# Side-chain changes in a minibinder against an archaeal UPF0175 family protein

A tryptophan, with its broad indole ring, is the most distinctive residue of the site considered here on an archaeal UPF0175 family protein. The site runs from the helix carrying this ring, through a loop, to the C-terminal helix of the target.

Target sequence: MGKTITTRLPDEMVEEIKKIAEIEKLDKSSVVRRLLDKAIPSWKLEYALKLYQNKEISIGKAAELSSLSIWEFLDQLSLKKIPLNYDLEDLKLDLEKVKEL

Starting design, a helical minibinder of 83 residues: SFIMEILKEAAPVISEVLEKVSDEEAIYQIAILFFKMKLAVEEPEEEAKRKLRKLLEQFRELVKDQGLDTSKVEAIIEKLDAN

Here is the predicted structure of the unmutated complex.
Amino acid sequence: MGKTITTRLPDEMVEEIKKIAEIEKLDKSSVVRRLLDKAIPSWKLEYALKLYQNKEISIGKAAELSSLSIWEFLDQLSLKKIPLNYDLEDLKLDLEKVKEL
Amino acid sequence: SFIMEILKEAAPVISEVLEKVSDEEAIYQIAILFFKMKLAVEEPEEEAKRKLRKLLEQFRELVKDQGLDTSKVEAIIEKLDAN
């Protein structure tokens, strides 16, 4: 059971929703739900990337906020060319730690 | 574990490559590969082996693209494949 959110949309946006509804053979409410189902994950990723790039959160927290594995989040960083917040000295230190295991 | 031993052998090779590479994009990709290797070794053995092999192959290609000797990376891949 869901809850209702009410909003007024610009006429142009409503027309686009009607076109999608016709194409997908769905009612307008279903189109809005489907679009939000795609948009919310994108917003979460964008938010997590912003905080990560600003050095406000760790990569583990960023993955959590975006609902991605750390592996998937690393792929997003590489794809978008976002710095890793992990300099050469950090990498060298971690490599030394692995050698000692 | 055998997989952890492979990671321990890869670490000094990665360190050696980093001393010879000045290309910032290459350094960035090495860091990504190493992070993924650390994640991969936490997987069950067969999955860890598969992921680590792919990451080592990607590292080999990176080393080759930098004009550096790949023989140490190739030796590690051969050791992984032998077990």
């Amino acid at each position: 059971m869901g809850k209702t959110i009410t909003t007024r949309l610009p006429d142009e946006m409503v027309e686009e929703i009607k076109k999608i509804a016709e194409i997908e053979k769905l009612d307008k409410s279903s189109v809005v739900r489907r679009l939000l189902d795609k948009a919310i994950p994108s917003w979460k990723l964008e938010y997590a990337l912003k905080l990560y790039q600003n050095k406000e959160i760790s990569i583990g927290k960023a993955a959590e906020l975006s609902s991605l594995s750390i592996w998937e989040f690393l792929d997003q960083l590489s794809l978008k060319k976002i710095p890793l917040n992990y300099d050469l000295e950090d990498l060298k230190l971690d490599l030394e730690k692995v050698k000692e295991l | 574990s055998f997989i952890m031993e492979i990671l321990k052998e890869a670490a000094p090779v990665i360190s050696e490559v980093l001393e010879k590479v000045s290309d910032e994009e290459a350094i960035y990709q090495i860091a990504i590969l190493f992070f993924k290797m650390k994640l991969a070794v936490e997987e069950p053995e067969e999955e860890a082996k598969r992921k680590l092999r792919k990451l080592l192959e990607q590292f080999r290609e990176l080393v080759k693209d930098q004009g550096l000797d790949t023989s140490k990376v190739e030796a590690i891949i051969e050791k992984l494949d032998a077990n």

Binder helix 1 lies along the target's C-terminal stretch, from Leu88 to Leu101. Helix 2 spans the site from target Ile70 to Val98, and helix 3 meets target Trp71. All structures and effects on binding are computed from a model of the interface, not measured. Each mutant is made from, and compared with, the working design, meaning the best design up to that point.

## Helix 1 and the target's C-terminal end

The P12T change replaces binder Pro12, which sits within helix 1 and rests against target Lys99. The computed call is better binding, and P12T enters the working design. Thr12 only grazes Lys99, and neighbouring binder Ala11 loses its packing against that lysine, so the contacts do not explain the gain. One possibility is that the helix benefits from regaining the backbone amide hydrogen that proline lacks.

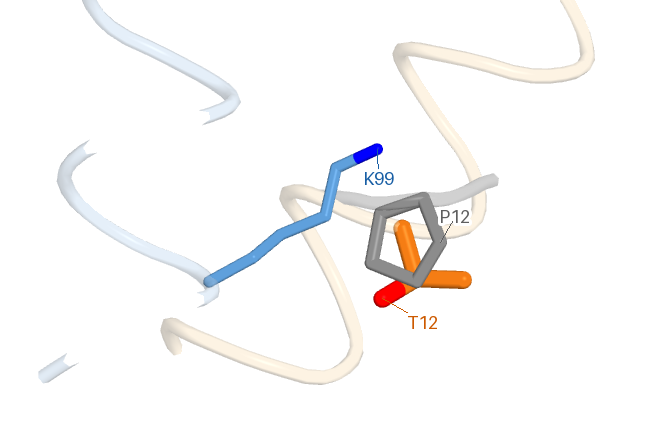
P12T beside target Lys99, with the old side chain in gray, the new one in orange and the target residue in blue. Each close-up shows one of several predicted models, with close polar atoms joined by dashes; the text counts only contacts that most of the models share.

Binder Lys8 lies against target Leu101 and donates a hydrogen bond to its backbone; K8R substitutes arginine. The mutant is predicted to bind about as tightly, so Lys8 stays. Arg8 preserves both interactions and also reaches target Val98 and Lys99. Elsewhere, binder Met4 meets Leu101, while binder Phe35 parts from target Tyr86. Either long, cationic hydrogen-bond donor seems to serve.

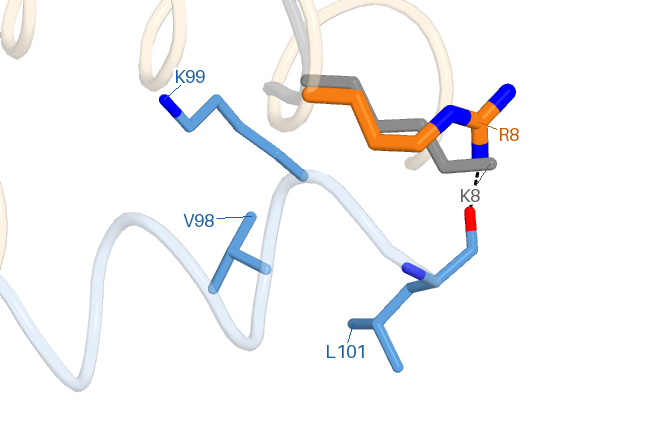
K8R with target Val98, Lys99 and Leu101.

K8V puts a short, branched side chain in place of the same lysine, the partner of target Leu101. In the model, this mutant looks like a worse binder than the working design. Val8 touches target Val98 but has neither the hydrogen bond nor the packing with Leu101. A small nonpolar contact apparently cannot replace that hold on the end of the target chain.

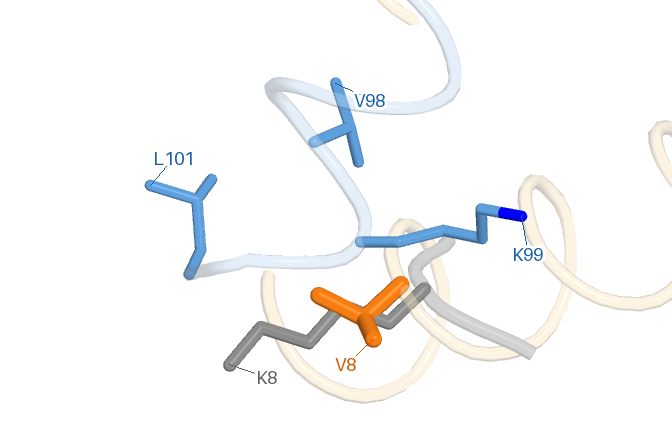
K8V with target Val98, Lys99 and Leu101.

S15T adds a methyl group to binder Ser15, which forms a hydrogen bond with target Lys99. The result is a predicted loss of affinity, and serine is retained. Thr15 keeps the bond, and binder Ala11 regains contact with Lys99, so no missing interaction accounts for the loss. A side chain branched at the β-carbon may fit this turn of helix less comfortably.

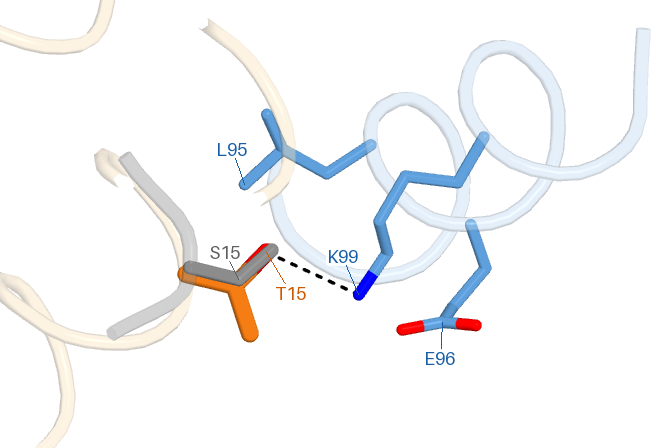
S15T with target Leu95, Glu96 and Lys99.

## Helices 2 and 3, from target Leu91 to Trp71

In helix 2, I30L exchanges binder Ile30, which only brushes target Leu91, for its isomer. This change is expected to hurt binding and is set aside. Leu30 has no persistent contact with the target. So marginal a contact is a thin explanation, and the altered branching may instead disturb packing within the binder.

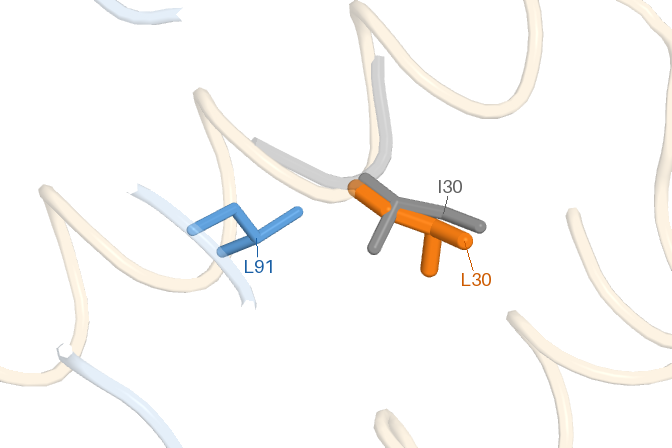
I30L near target Leu91.

Binder Lys51, in helix 3, lies against target Trp71, and K51I replaces it with isoleucine. The computed call is far worse binding. The model cannot place this mutant on the target with confidence, so its contacts cannot be described. Lysine can lay its flexible methylene chain along an indole while keeping its charge solvated, an arrangement that isoleucine is unlikely to reproduce.

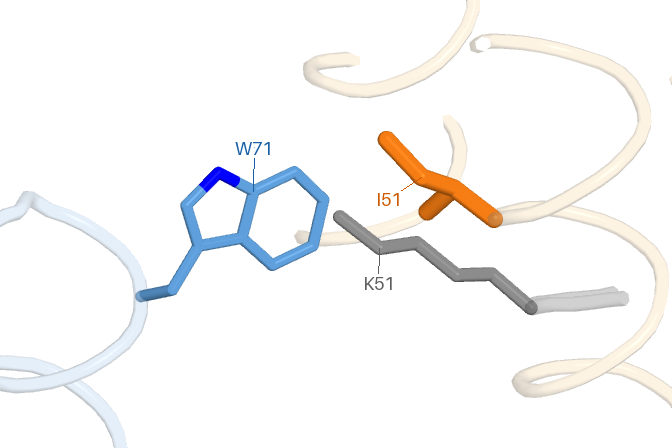
K51I with target Trp71.

E25H places histidine at binder Glu25, a helix 2 residue that forms a salt bridge with target Lys81. The mutant is predicted to bind much less tightly, and glutamate stays. His25 makes no lasting contact with the target. Histidine is mostly neutral near physiological pH, so the likely cost is the loss of a negative charge opposite the lysine.

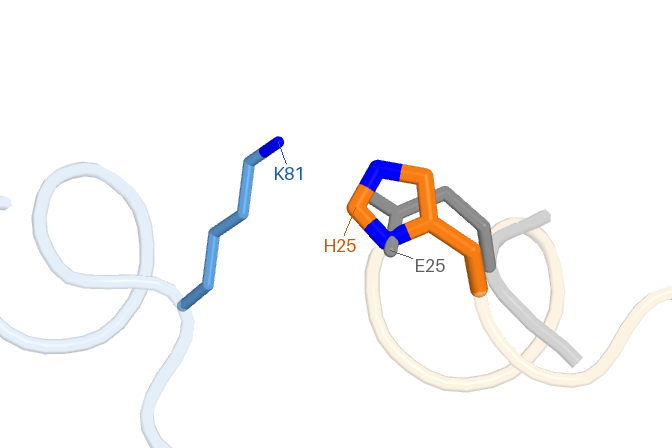
E25H with target Lys81.

K54M introduces methionine at binder Lys54, a helix 3 residue with no consistent target contact. The modelled mutant looks like a better binder than the working design, and K54M is carried forward alongside P12T. Met54 settles against target Trp71. Its flexible, polarizable thioether is well suited to an aromatic surface and plausibly extends the nonpolar cover around the indole.

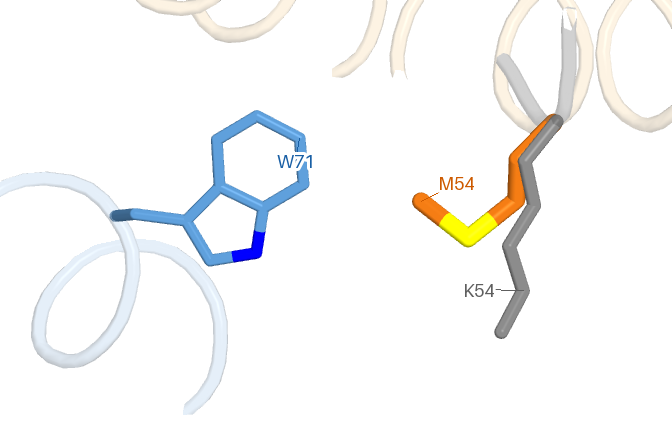
K54M with target Trp71.

K51Y substitutes an aromatic ring for binder Lys51, where it meets target Trp71. A large loss of affinity is predicted, and the lysine is kept. Tyr51 still lies against Trp71, so contact alone does not explain the result. Taken with K51I, this suggests that the position depends on lysine's charge or its slender, flexible shape, which neither replacement offers.

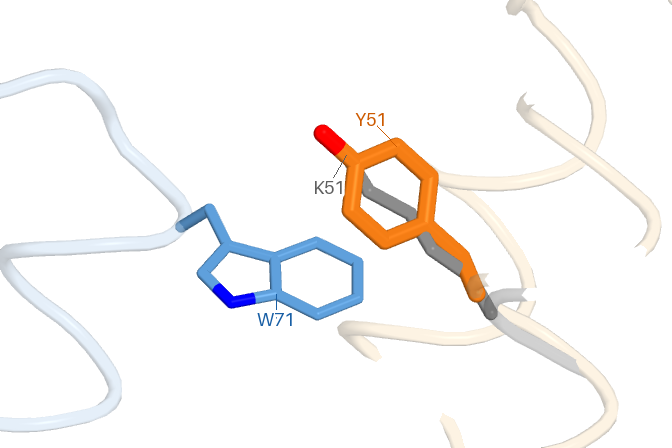
K51Y with target Trp71.

Binder Leu39, in helix 2, nestles against target Ile70 and Trp71, and L39R turns it into arginine. The change is expected to hurt binding severely and is not adopted. Arg39 keeps contact with Ile70 but loses Trp71. It probably removes a close hydrophobic fit while bringing a charge into a nonpolar patch.

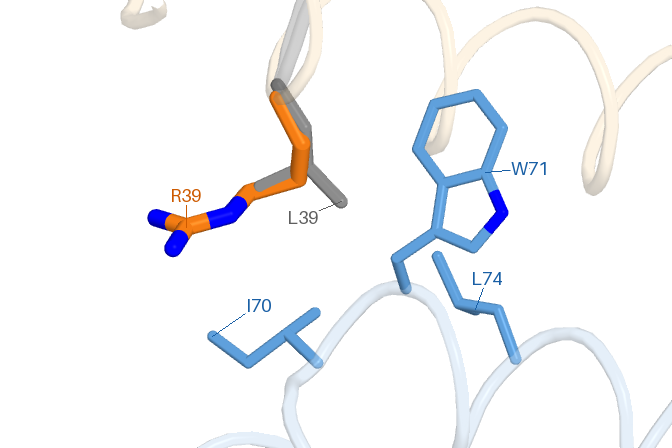
L39R with target Ile70, Trp71 and Leu74.

L55I moves the branch point of binder Leu55, another helix 3 residue touching target Trp71. The computed call is worse binding, so leucine remains. Ile55 also touches Trp71, and the identity of the partner therefore offers no explanation. Branching next to the backbone may give a poorer fit to the ring or a less stable helix.

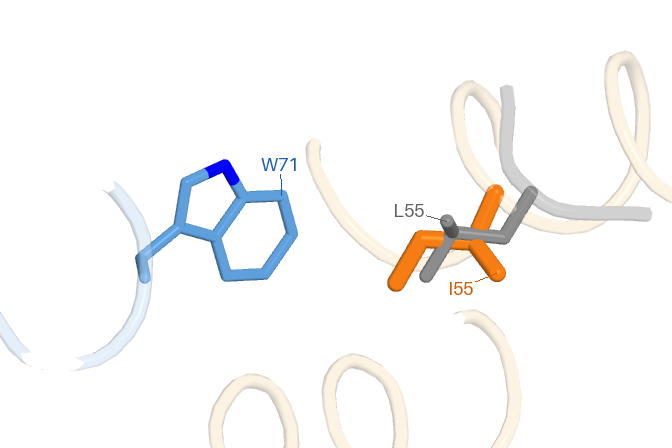
L55I with target Trp71.

## Helices 1 and 2 along the target's C-terminal helix

K8L puts leucine at binder Lys8, which contacts target Leu101 through packing and a backbone hydrogen bond. The prediction is that the mutant binds far less tightly, and Lys8 is again retained. Leu8 rests on target Lys99 and no longer engages Leu101. Lysine and arginine both make the hydrogen bond, whereas valine and leucine cannot, which points to a need for a long, positively charged donor.

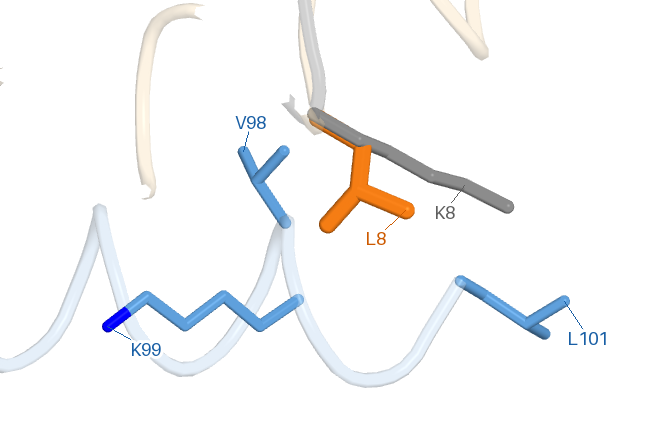
K8L with target Val98, Lys99 and Leu101.

Binder Phe34, in helix 2, spreads across target Leu91, Asp94, Leu95 and Val98; F34N replaces it with a small polar residue. In the model, the mutant looks neither better nor worse than the working design, which keeps Phe34. Asn34 retains only Leu91, while binder Phe35 gains contact with target Ile59. That gain may compensate, or the ring at position 34 may contribute less than its footprint suggests.

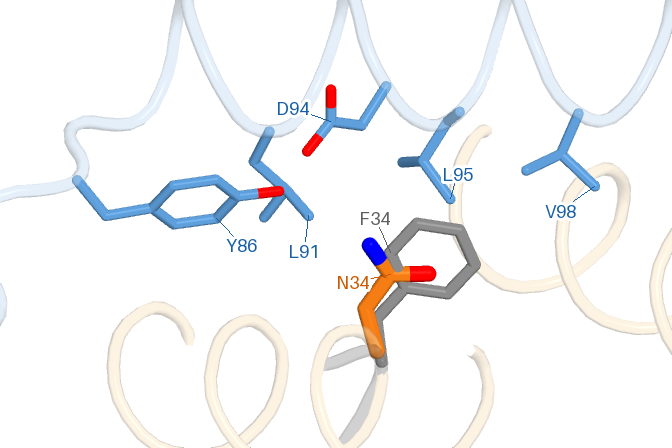
F34N with target Tyr86, Leu91, Asp94, Leu95 and Val98.

## Helix 2 against the Trp71 helix and the adjoining loop

A40M lengthens binder Ala40, which lies just within reach of target Trp71. Predicted affinity is about level, and the change is not carried forward. Met40 makes fuller contact with Trp71, and binder Met4 picks up target Leu101. The added packing may be offset by the cost of ordering a flexible side chain. In any case, another methionine at the indole does not repeat the effect of K54M.

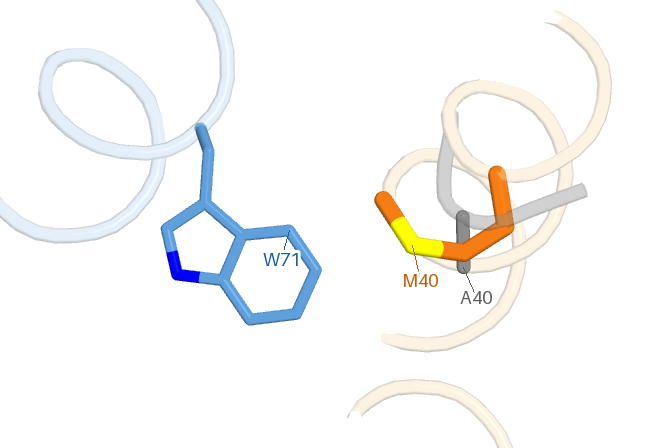
A40M with target Trp71.

F35L trims binder Phe35, whose only steady partner in the current working design is target Leu74. The change is expected to help binding, and it joins P12T and K54M. Leu35 keeps Leu74 and also lies against target Tyr86, a contact that Phe35 has in the starting design. The smaller aliphatic side chain may sit more easily between the target's helix and loop.

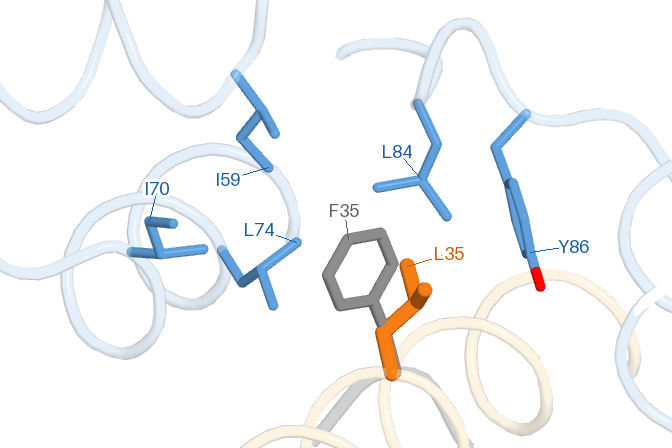
F35L with target Ile59, Ile70, Leu74, Leu84 and Tyr86.

Binder Tyr28 forms hydrogen bonds with the backbone of target Leu77, Ser78 and Ile82, and fits against Ser78, Ile82, Pro83 and Leu84. Y28K replaces it with lysine. The computed call is worse binding, and tyrosine stays. Lys28 merely skims target Leu77, Lys81 and Ile82. Binder Leu35 gains target Leu84, but binder Ile32 loses target Leu74. A rigid ring bearing a hydroxyl apparently fills this corner in a way that a flexible amine cannot.

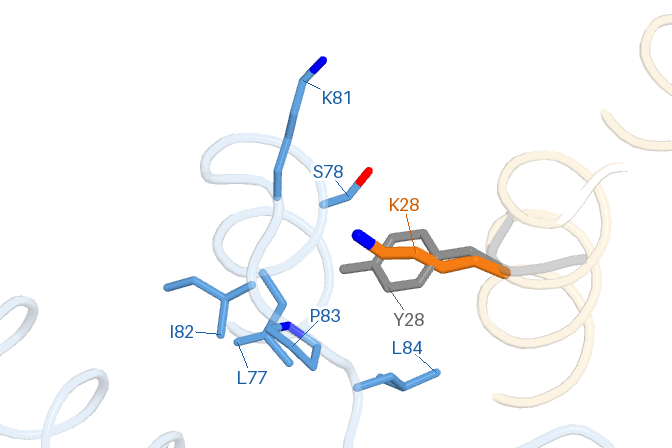
Y28K with target Leu77, Ser78, Lys81, Ile82, Pro83 and Leu84.

Q29T shortens binder Gln29, which is hydrogen-bonded to target Ser78. The mutant is predicted to bind about as tightly, leaving the working design unchanged. Thr29 has no sustained contact with the target. The lost bond seems to be worth little, perhaps because water can satisfy the serine equally well.

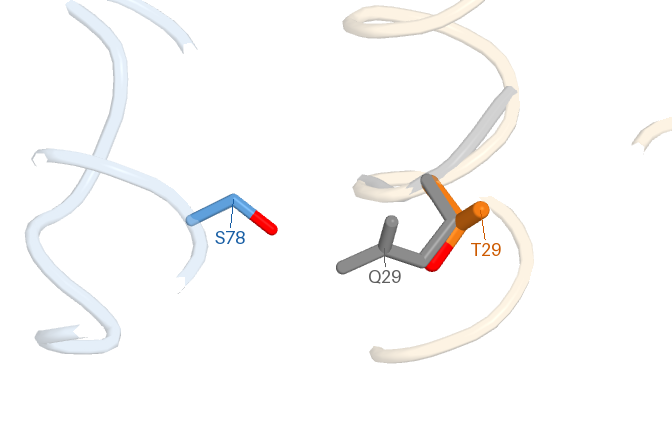
Q29T with target Ser78.

## The interface as a whole

The best design overall is P12T/F35L/K54M. It is predicted to bind far better than the starting design, and its interface is modelled with confidence.

Final sequence: SFIMEILKEAATVISEVLEKVSDEEAIYQIAILFLKMKLAVEEPEEEAKRKLRMLLEQFRELVKDQGLDTSKVEAIIEKLDAN

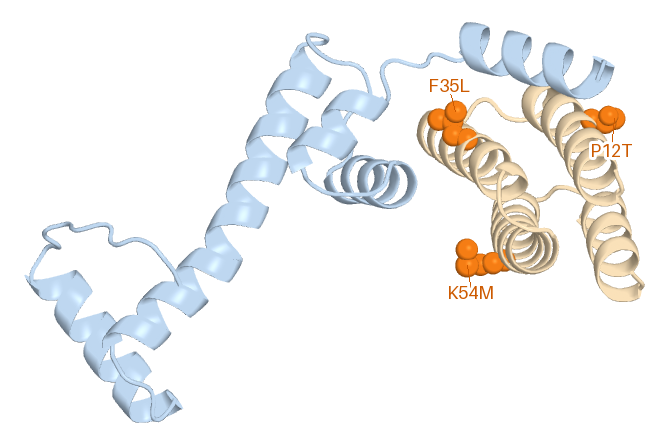
The final complex, with the target in pale blue, the binder in pale orange and the side chains that differ from the start as orange spheres.

Around target Trp71, the predictions favor a specific set of binder side chains: leucine at 39 and 55, lysine at 51 and methionine at 54. They disfavor arginine at 39, isoleucine at 51 or 55, and tyrosine at 51, and they are indifferent to methionine at 40. Toward the target's loop, they favor leucine over phenylalanine at binder position 35 and tyrosine over lysine at 28. Glutamate is strongly preferred to histidine at 25, although its salt bridge with target Lys81 is not among the final model's contacts.

At the target's C-terminal end, the predictions favor a long, cationic donor at binder position 8 over an aliphatic residue, threonine over proline at 12, and serine over threonine at 15. Even an isomer swap at a marginal contact can carry a predicted cost, as at binder Ile30, whereas positions 29 and 34 tolerate the smaller polar residues tried. Binder Leu7, Ala11, Ile14, Leu18, Ala31 and Ile32 supply further nonpolar contact, and Lys36 and Lys38 pair with target Asp75 and Asp94, respectively, though no mutant tests these positions. Overall, the predictions favor closely fitted nonpolar side chains around target Trp71 and Leu74, without sacrificing the binder's hydrogen bonds to the target backbone.